The binder covers a surface of SsgA, a sporulation and cell division protein from Pseudonocardia, where helices, loops and short stretches of strand present aromatic and aliphatic side chains among many acidic ones.

Target sequence: MRDVTNIICKQTVFELIAPDSTVTVNVELTYSFRDPFAVEASFRTGNSQPVVWVFARDLLADGLTEATGDGDVTVAPIGHGQVELVLTSPSGHARFHADAAELSSFLEHTYAAVPEGAEYSWLDFDAALTELLDEKARD

The starting design is a helical minibinder of 91 residues: MEEEAERLEELLDRLPEEERRRVENFILRAIVARLYMLPDVRRYPAYPPEDPDALERYRERQVDLLRRKNPDLSEEDAREIVDAYVDLLRR

Modelled complex:
């Protein structure tokens, strides 16, 4: 059983930008109320297993209006209703263009369900702190 | 309990309930990233970086952001809160 009220999903496409080509990639955006600070993007390319990236909801949201991020994930508007996402890993980087309106619509649904600043209501601060301390004690 | 965690709880205990919840929410962004997102989040802006110069900029930015969201918080208290949770996460 999937609890629809605890997950928001959107199917969309990103354009993967390569030196000599552009490839349309199917992407599923997922927001789980159990991970209320994060967004999951699942990239399906051909018949291999999807590649999954998890990044901050607020990084994606801020990136719709200004260049945001300075690490493995950057998001920036590039005009014509589009946003560029750059995902970097040890093996290289991938540059994607996506429709800003589709990203905005997805985020608006997540913020309607869990407003900025209210994410704590889906988590337990004391439990999270305890789990962190237990992890550190085990090394 | 680790010294940084005890200090953080002491600082939070001094805050009014509504402000405490906002500060807890602010800190949770980094704790959750540590616990559940690190391999995939990679240098997530809410999580402290390892590079010393970047870490200093992160601390300053977090202090400014925390005070903007919590105007009654003094700079000294905001800095102590940020230092406590950053030190907790880096160990």
């Amino acid at each position: 059983m999937r609890d629809v009220t605890n997950i928001i999903c959107k199917q969309t496409v990103f354009e993967l930008i390569a030196p000599d080509s552009t490839v349309t990639v199917n992407v599923e955006l997922t927001y789980s109320f159990r991970d209320p600070f994060a967004v999951e993007a699942s990239f399906r390319t051909g018949n291999s297993q999807p590649v999954v990236w998890v990044f901050a909801r607020d990084l994606l949201a801020d990136g719709l209006t200004e260049a945001t991020g300075d690490g493995d994930v950057t998001v920036a508007p590039i005009g014509h209703g589009q946003v560029e996402l750059v995902l970097t890993s040890p093996s290289g980087h991938a540059r994607f263009h996506a429709d800003a309106a589709e990203l905005s619509s997805f985020l608006e649904h997540t913020y309607a369900a869990v407003p900025e600043g209210a994410e704590y209501s889906w988590l337990d601060f004391d439990a999270a702190l305890t789990e962190l301390l237990d992890e550190k004690a085990r090394d | 309990m680790e010294e940084e965690a005890e200090r953080l709880e002491e600082l939070l205990d001094r805050l009014p309930e509504e402000e405490r919840r906002r500060v807890e929410n602010f800190i949770l962004r980094a704790i959750v990233a540590r616990l559940y997102m690190l391999p995939d989040v990679r240098r997530y802006p809410a999580y402290p970086p390892e590079d010393p110069d970047a870490l200093e900029r992160y601390r300053e930015r977090q202090v400014d952001l925390l005070r903007r969201k919590n105007p009654d918080l003094s700079e000294e208290d905001a800095r102590e809160i940020v230092d406590a949770y950053v030190d907790l996460l880096r160990r």

Every structure and binding outcome here is computed, and none has been measured. Each mutant is made from the best design so far, the incumbent, and compared with it. All changes are to the binder.

## Mutant 1: N25R

Problem: N25, in the binder's second helix, lies against target F37, G117 and Y120, and hydrogen bonds to E119 and to the backbone of E119 and Y120. What does N25R do?

Solution: Predicted binding is weaker. The binder shifts, R25 touches only target G117, and binder L28 loses most of its partners. Arginine is probably too long to reproduce the small amide's hydrogen bonds.

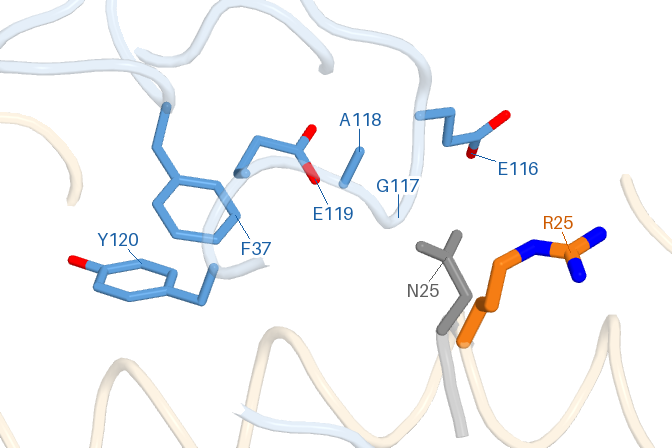
N25R near target F37, G117, E119 and Y120, with the old side chain gray, the new one orange and target residues blue. Throughout, dashed lines are the polar contacts of just the one model drawn; the discussion ignores those that don't recur across predictions.

## Mutant 2: R21L and R43I

Problem: R21, in the second helix, rests on target Y120, while loop residue R43 forms a salt bridge with target D72. How do R21L and R43I fare together?

Solution: Predicted binding is about the same, and the incumbent stays. L21 still meets target Y120, I43 has no lasting partner, and binder I31 gains target L129. The salt bridge to D72 appears dispensable.

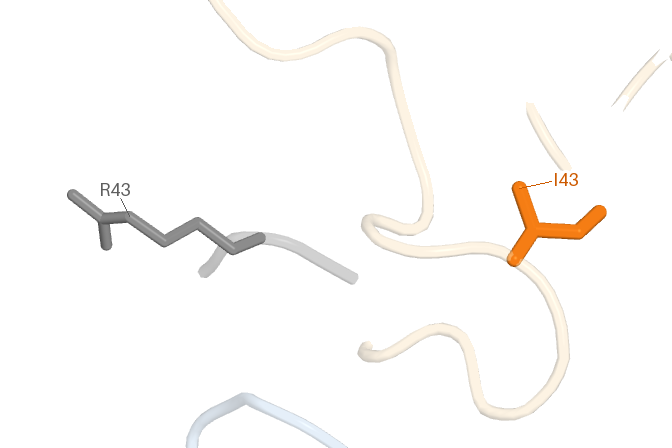
R43I, with the old binder laid onto the new pose and no target residue near enough to draw.

## Mutant 3: L28I and L88F

Problem: L28, in the second helix, nestles among target F37, Y120, L123 and F125. L88, in the fourth, touches target L132 and makes a backbone hydrogen bond to K136. What follows from L28I and L88F?

Solution: The predicted effect is strongly negative, and the binder can no longer be placed reliably. Isoleucine branches nearer the backbone and may fit the hydrophobic pocket poorly, though the bulkier F88 could also be responsible.

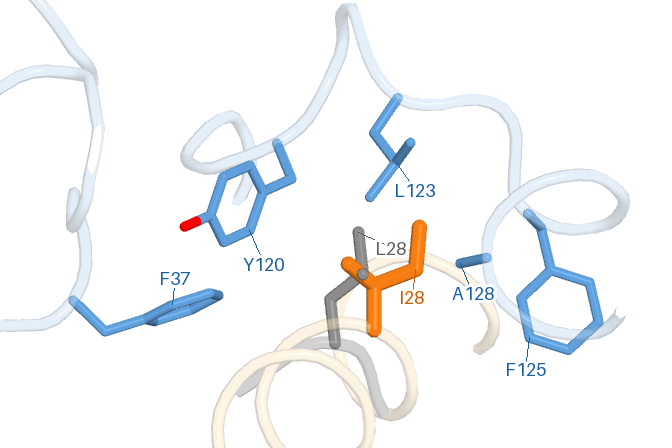
L28I among target F37, Y120, L123 and F125.

## Mutant 4: A5G, R29F and Y44V

Problem: A5, in the first helix, touches target L133. R29, in the second, lies on target F37 and pairs with D58, while loop residue Y44 meets target A56. What do A5G, R29F and Y44V do?

Solution: Predicted binding is much weaker, with no dependable model of the complex. Phenylalanine cannot form the salt bridge, glycine tends to loosen helices, and valine has less reach than tyrosine. Any of these could contribute.

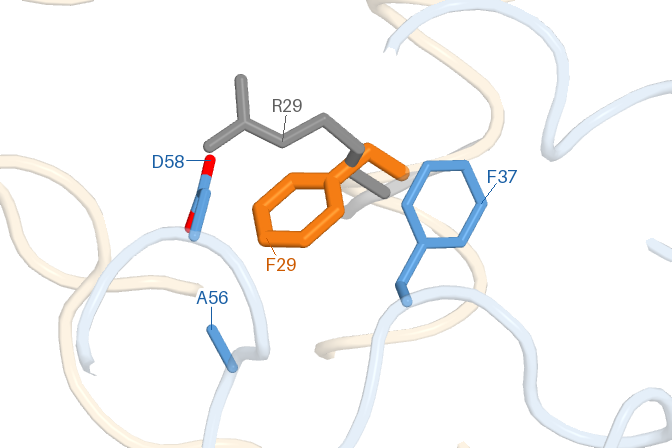
R29F beside target F37, A56 and D58.

## Mutant 5: N25I, L28V and L89V

Problem: N25 hydrogen bonds to target E119 and Y120, L28 sits between target F37 and F125, and L89, in the fourth helix, touches target L132. How does the binder respond to N25I, L28V and L89V?

Solution: The predicted effect is negative, and the binder's position becomes uncertain. Isoleucine removes the amide and both valines shorten hydrophobic side chains, so polar and nonpolar contacts may suffer together.

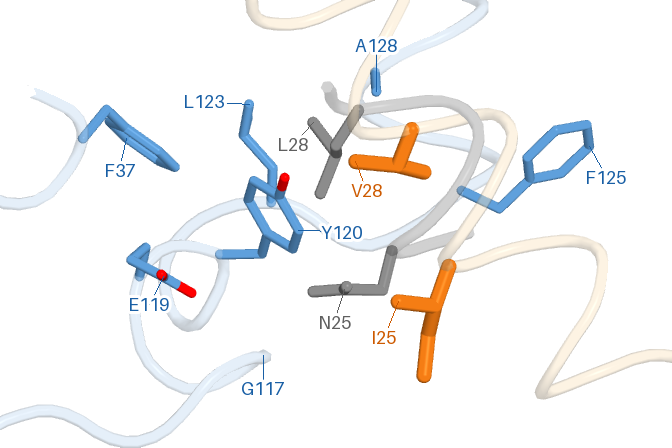
L28V and N25I near target F37, E119, Y120 and F125.

## Mutant 6: N25K

Problem: The partners of N25 include the acidic target residue E119 and its backbone. What happens when N25K places a positive charge there?

Solution: Binding is predicted to be weaker, and no clear arrangement emerges. Asparagine's side chain both donates and accepts hydrogen bonds, whereas the longer lysine only donates. An opposite charge seemingly cannot replace that geometry.

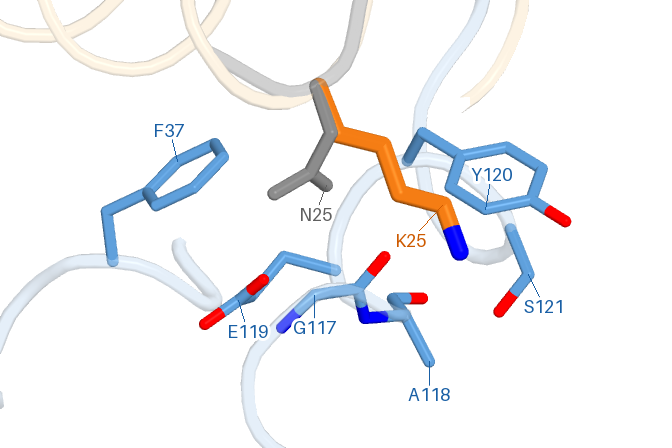
N25K laid onto the incumbent's pose, near target F37, E119 and Y120.

## Mutant 7: L35A

Problem: L35, late in the second helix, leans on target E131 and L132. What comes of trimming it with L35A?

Solution: The predicted effect is neutral, so the change is not kept. A35 makes no persistent contact, which suggests that leucine's packing here adds little.

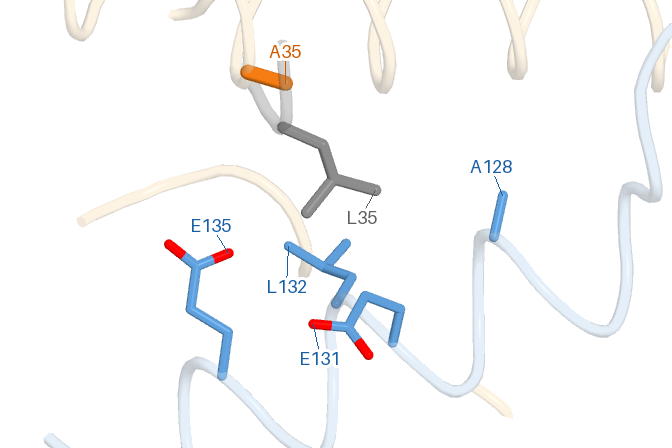
L35A near target A128, E131, L132 and E135.

## Mutant 8: N25W and P45V

Problem: N25 fits against the target backbone at E119 and Y120, while loop residue P45 only grazes target L59. What is the effect of N25W with P45V?

Solution: Predicted binding weakens, leaving the docking unresolved. Tryptophan is probably too large for the asparagine's niche, although replacing proline could also alter the binder's loop.

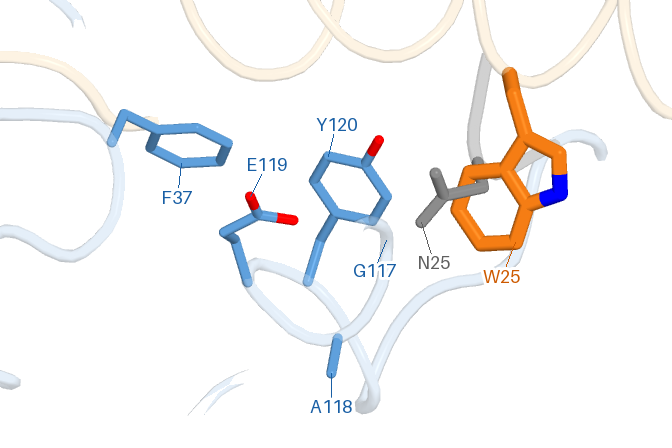
N25W beside target F37, G117, E119 and Y120.

## Mutant 9: E2R, R21K and L28F

Problem: E2, in the first helix, has no regular partner, R21 touches target Y120, and L28 occupies the pocket lined by target F37, Y120, L123 and F125. Where do E2R, R21K and L28F lead?

Solution: They lead to far weaker predicted binding and no trustworthy placement. A rigid ring crowding the pocket is a plausible cause, since position 21 has already tolerated leucine, but L28F is not tested alone.

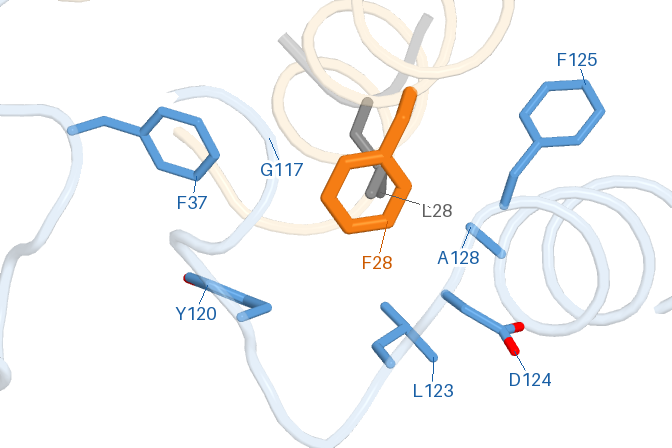
L28F among target F37, Y120, L123 and F125.

## Mutant 10: N25D

Problem: N25 uses its amide to hydrogen bond with target E119 and Y120. How does N25D, with nearly the same shape, compare?

Solution: The predicted effect is negative, and the model cannot settle on a complex. Aspartate lacks the amide's hydrogen bond donor and brings negative charge near target E119, so matching size is apparently not enough.

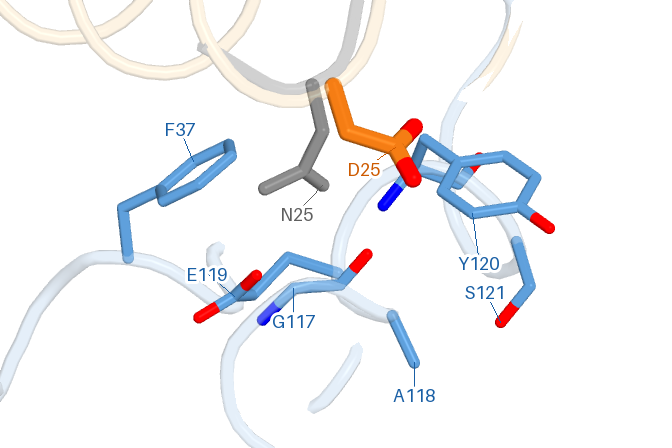
N25D laid onto the incumbent's pose, near target G117, E119 and Y120.

## Mutant 11: E2S and L35Y

Problem: E2 makes no lasting contact, and L35 lies against target E131 and L132. What do E2S and L35Y bring?

Solution: Predicted binding is weaker. The binder moves, Y35 hydrogen bonds to target E135 in place of the old packing, and S2 brushes target L133. Since alanine is tolerated at position 35, tyrosine's bulk seems a likelier cause than the loss of leucine, though E2S may contribute.

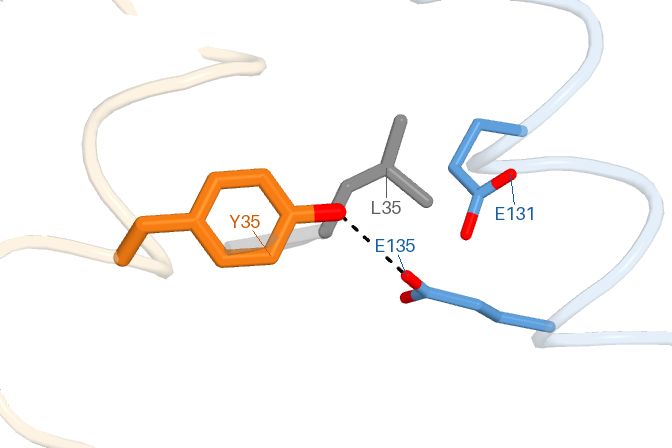
L35Y near target E131 and E135, with the old binder laid onto the new pose.

## Mutant 12: R29M

Problem: R29 runs along target F37 and forms a salt bridge with D58. What happens with R29M, a flexible, uncharged replacement?

Solution: This single change has a large negative predicted effect, and the binder has no well-defined position. Methionine could plausibly still cover target F37, which points to the missing charge as the cause.

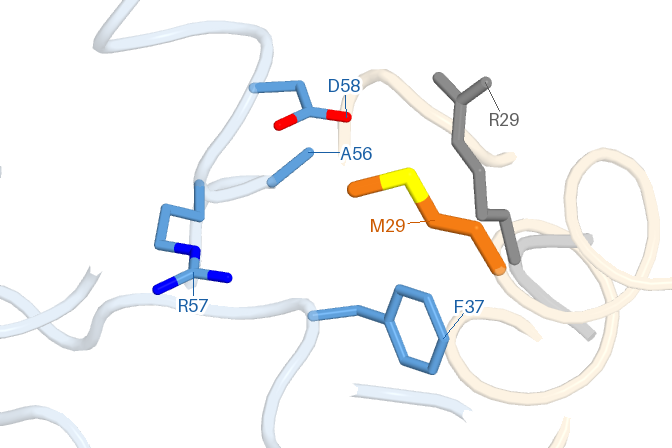
R29M near target F37, A56, R57 and D58.

## Mutant 13: R29W

Problem: R29 contacts both the ring of target F37 and the carboxylate of D58. How does a broad aromatic side chain, R29W, fare?

Solution: Predicted binding is much weaker, and no reliable contacts can be read. Tryptophan, like methionine, cannot pair with target D58, and any ring stacking it offers apparently fails to compensate.

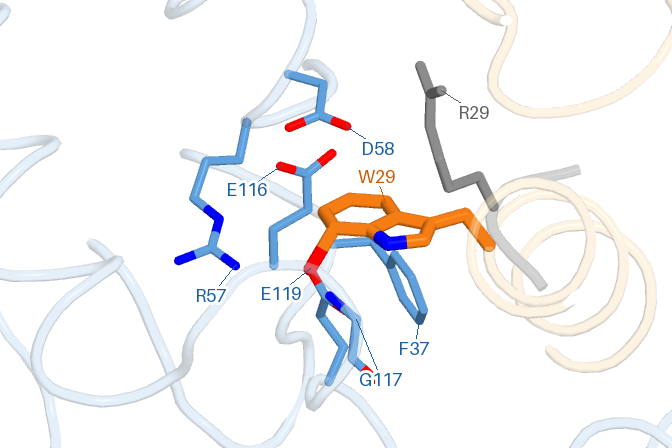
R29W near target F37, D58, E116 and E119.

## Mutant 14: V32R

Problem: V32, in the second helix, makes a hydrophobic contact with target F37. What does V32R do?

Solution: Predicted binding is stronger, and this mutant becomes the incumbent. R32 keeps target F37, reaches L123, forms a salt bridge with target D35 and hydrogen bonds to the backbone of target R34. Arginine likely suits the site because its stem covers hydrophobic surface while its tip reaches an acid beyond valine's range.

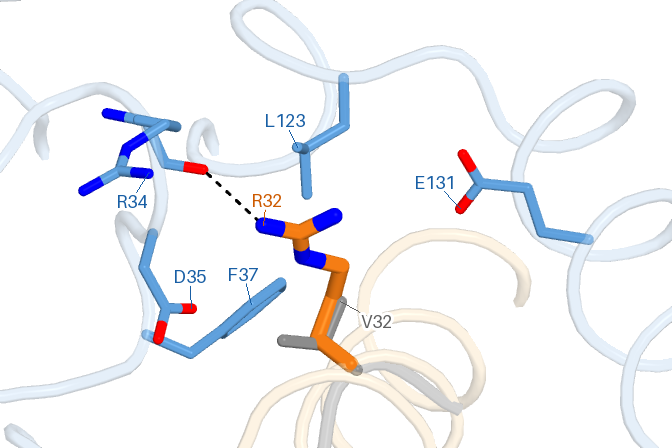
V32R among target R34, D35, F37 and L123.

## Mutant 15: R29K, D40V and D87E

Problem: R29 engages target F37 and D58, loop residue D40 skims target V52, and D87, in the fourth helix, has no regular partner. What results from R29K, D40V and D87E?

Solution: The predicted effect is positive, and all three join V32R in the incumbent. K29 retains both partners, consistent with a need for positive charge. V40 lightly touches target L59 and D70, as E87 does target K136. The binder shifts, so that I31 gains target L129, while A5 loses target L133 and V41 loses target V54. Removing D40's charge near an acidic surface may help, but the contacts single out no cause.

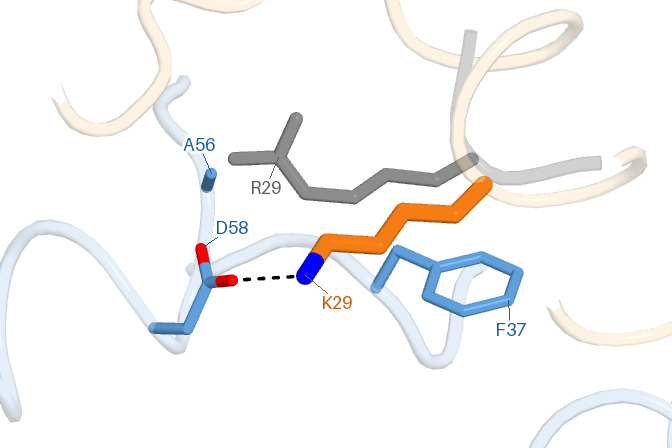
R29K beside target F37, A56 and D58.

## Mutant 16: E9A, R34F and Y36S

Problem: E9, in the first helix, sits near the like-charged target D126. In the second, binder R34 touches target L132, pairs with E135 and lies near K136, while binder Y36 rests on and hydrogen bonds to target E131. How do E9A, R34F and Y36S add up?

Solution: Predicted binding is weaker, so none is kept. A9 and S36 lack stable contacts, and F34 lies on target L132 and K136. The binder shifts, with Y44 gaining target A56, L89 replacing L35 on target L132, and L88 losing its hydrogen bond to target K136. Losing the polar links to target E131 and E135 may outweigh any relief from repulsion.

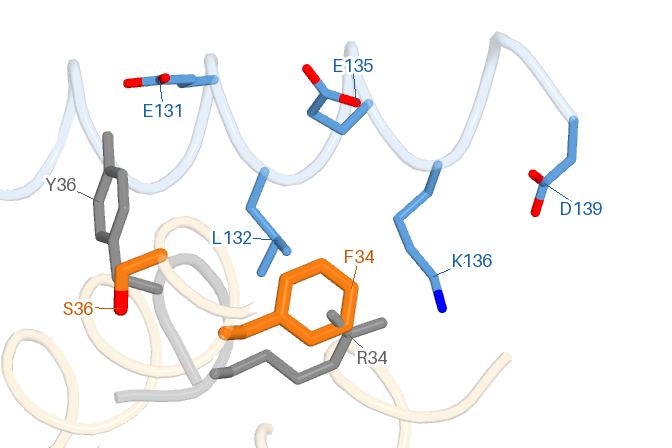
R34F and Y36S near target E131, L132, E135 and K136.

## Mutant 17: E9N and N25F

Problem: E9 still faces target D126, and N25 still hydrogen bonds to target E119 and Y120. What is the outcome of E9N with N25F?

Solution: The predicted effect is sharply negative, with no credible bound arrangement. Phenylalanine cannot make the amide's hydrogen bonds, and the earlier changes at position 25 make it the likelier cause, though E9N is not separated from it.

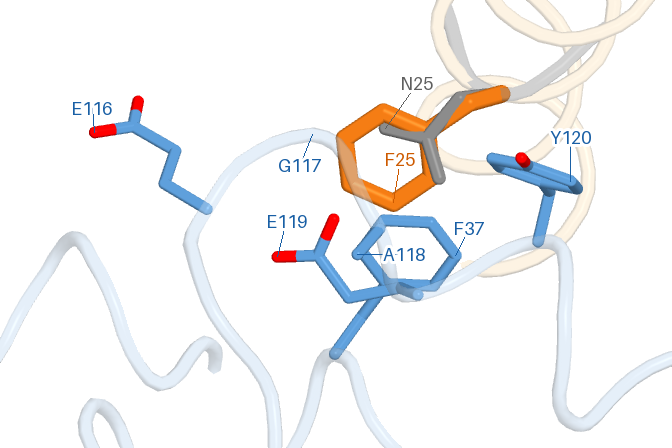
N25F laid onto the incumbent's pose, near target F37, E119 and Y120.

## Mutant 18: E9R and V41T

Problem: E9 lies close to target D126, and loop residue V41 now rests on target L59. What do E9R and V41T do?

Solution: Binding is predicted to be stronger, and both changes are kept. R9 forms a salt bridge with target D126 and lies against L129, binder A5 regains target L133, and T41 has no lasting contact. Turning repulsion into attraction is a likely explanation, although neither change is tested alone.

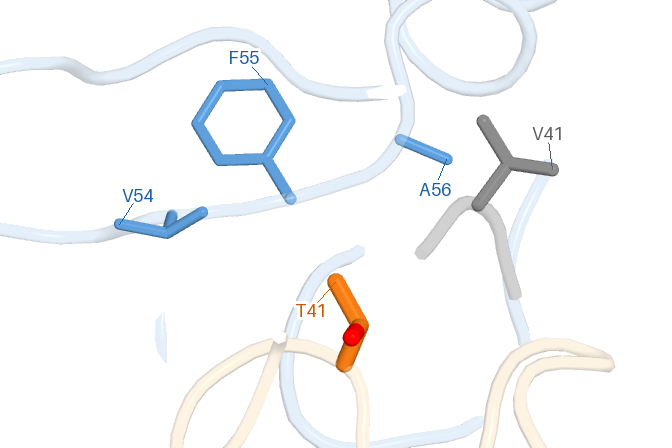
V41T near target V54, F55 and A56, with the old binder laid onto the new pose.

## What the target asks of a binder

The best design is mutant 18, which carries E9R, R29K, V32R, D40V, V41T and D87E. Its interface is modelled with confidence, and its predicted binding is much stronger than that of the starting design.

Final sequence: MEEEAERLRELLDRLPEEERRRVENFILKAIRARLYMLPVTRRYPAYPPEDPDALERYRERQVDLLRRKNPDLSEEDAREIVDAYVELLRR

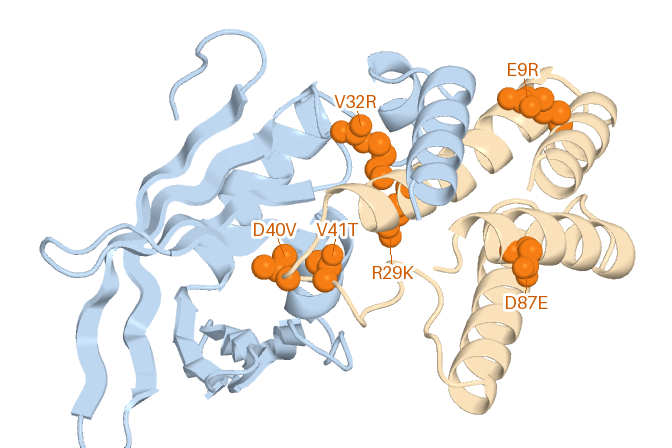
The final complex, with the target pale blue, the binder pale orange and the side chains that differ from the start as orange spheres.

The predictions favor an interface carried by the binder's second helix. They prefer asparagine at position 25, hydrogen bonded to target E119 and Y120, and leucine at 28, among target F37, Y120, L123 and F125, although that leucine is only ever changed alongside other residues. Binder I31, R34 and Y36 extend the interface along the target helix bearing E131, L132 and E135.

Around this core, the predictions favor positive side chains that reach particular acids: lysine or arginine at 29 for target D58, arginine at 32 for target D35, and probably arginine at 9 for target D126. Binder positions 21 and 43 look more forgiving, and 35 accepts alanine.

They disfavor charged or hydrophobic replacements at 25 and uncharged ones at 29. With less certainty, they also argue against isoleucine, valine or phenylalanine at 28, tyrosine at 35, and giving up the polar contacts of 34 and 36 together.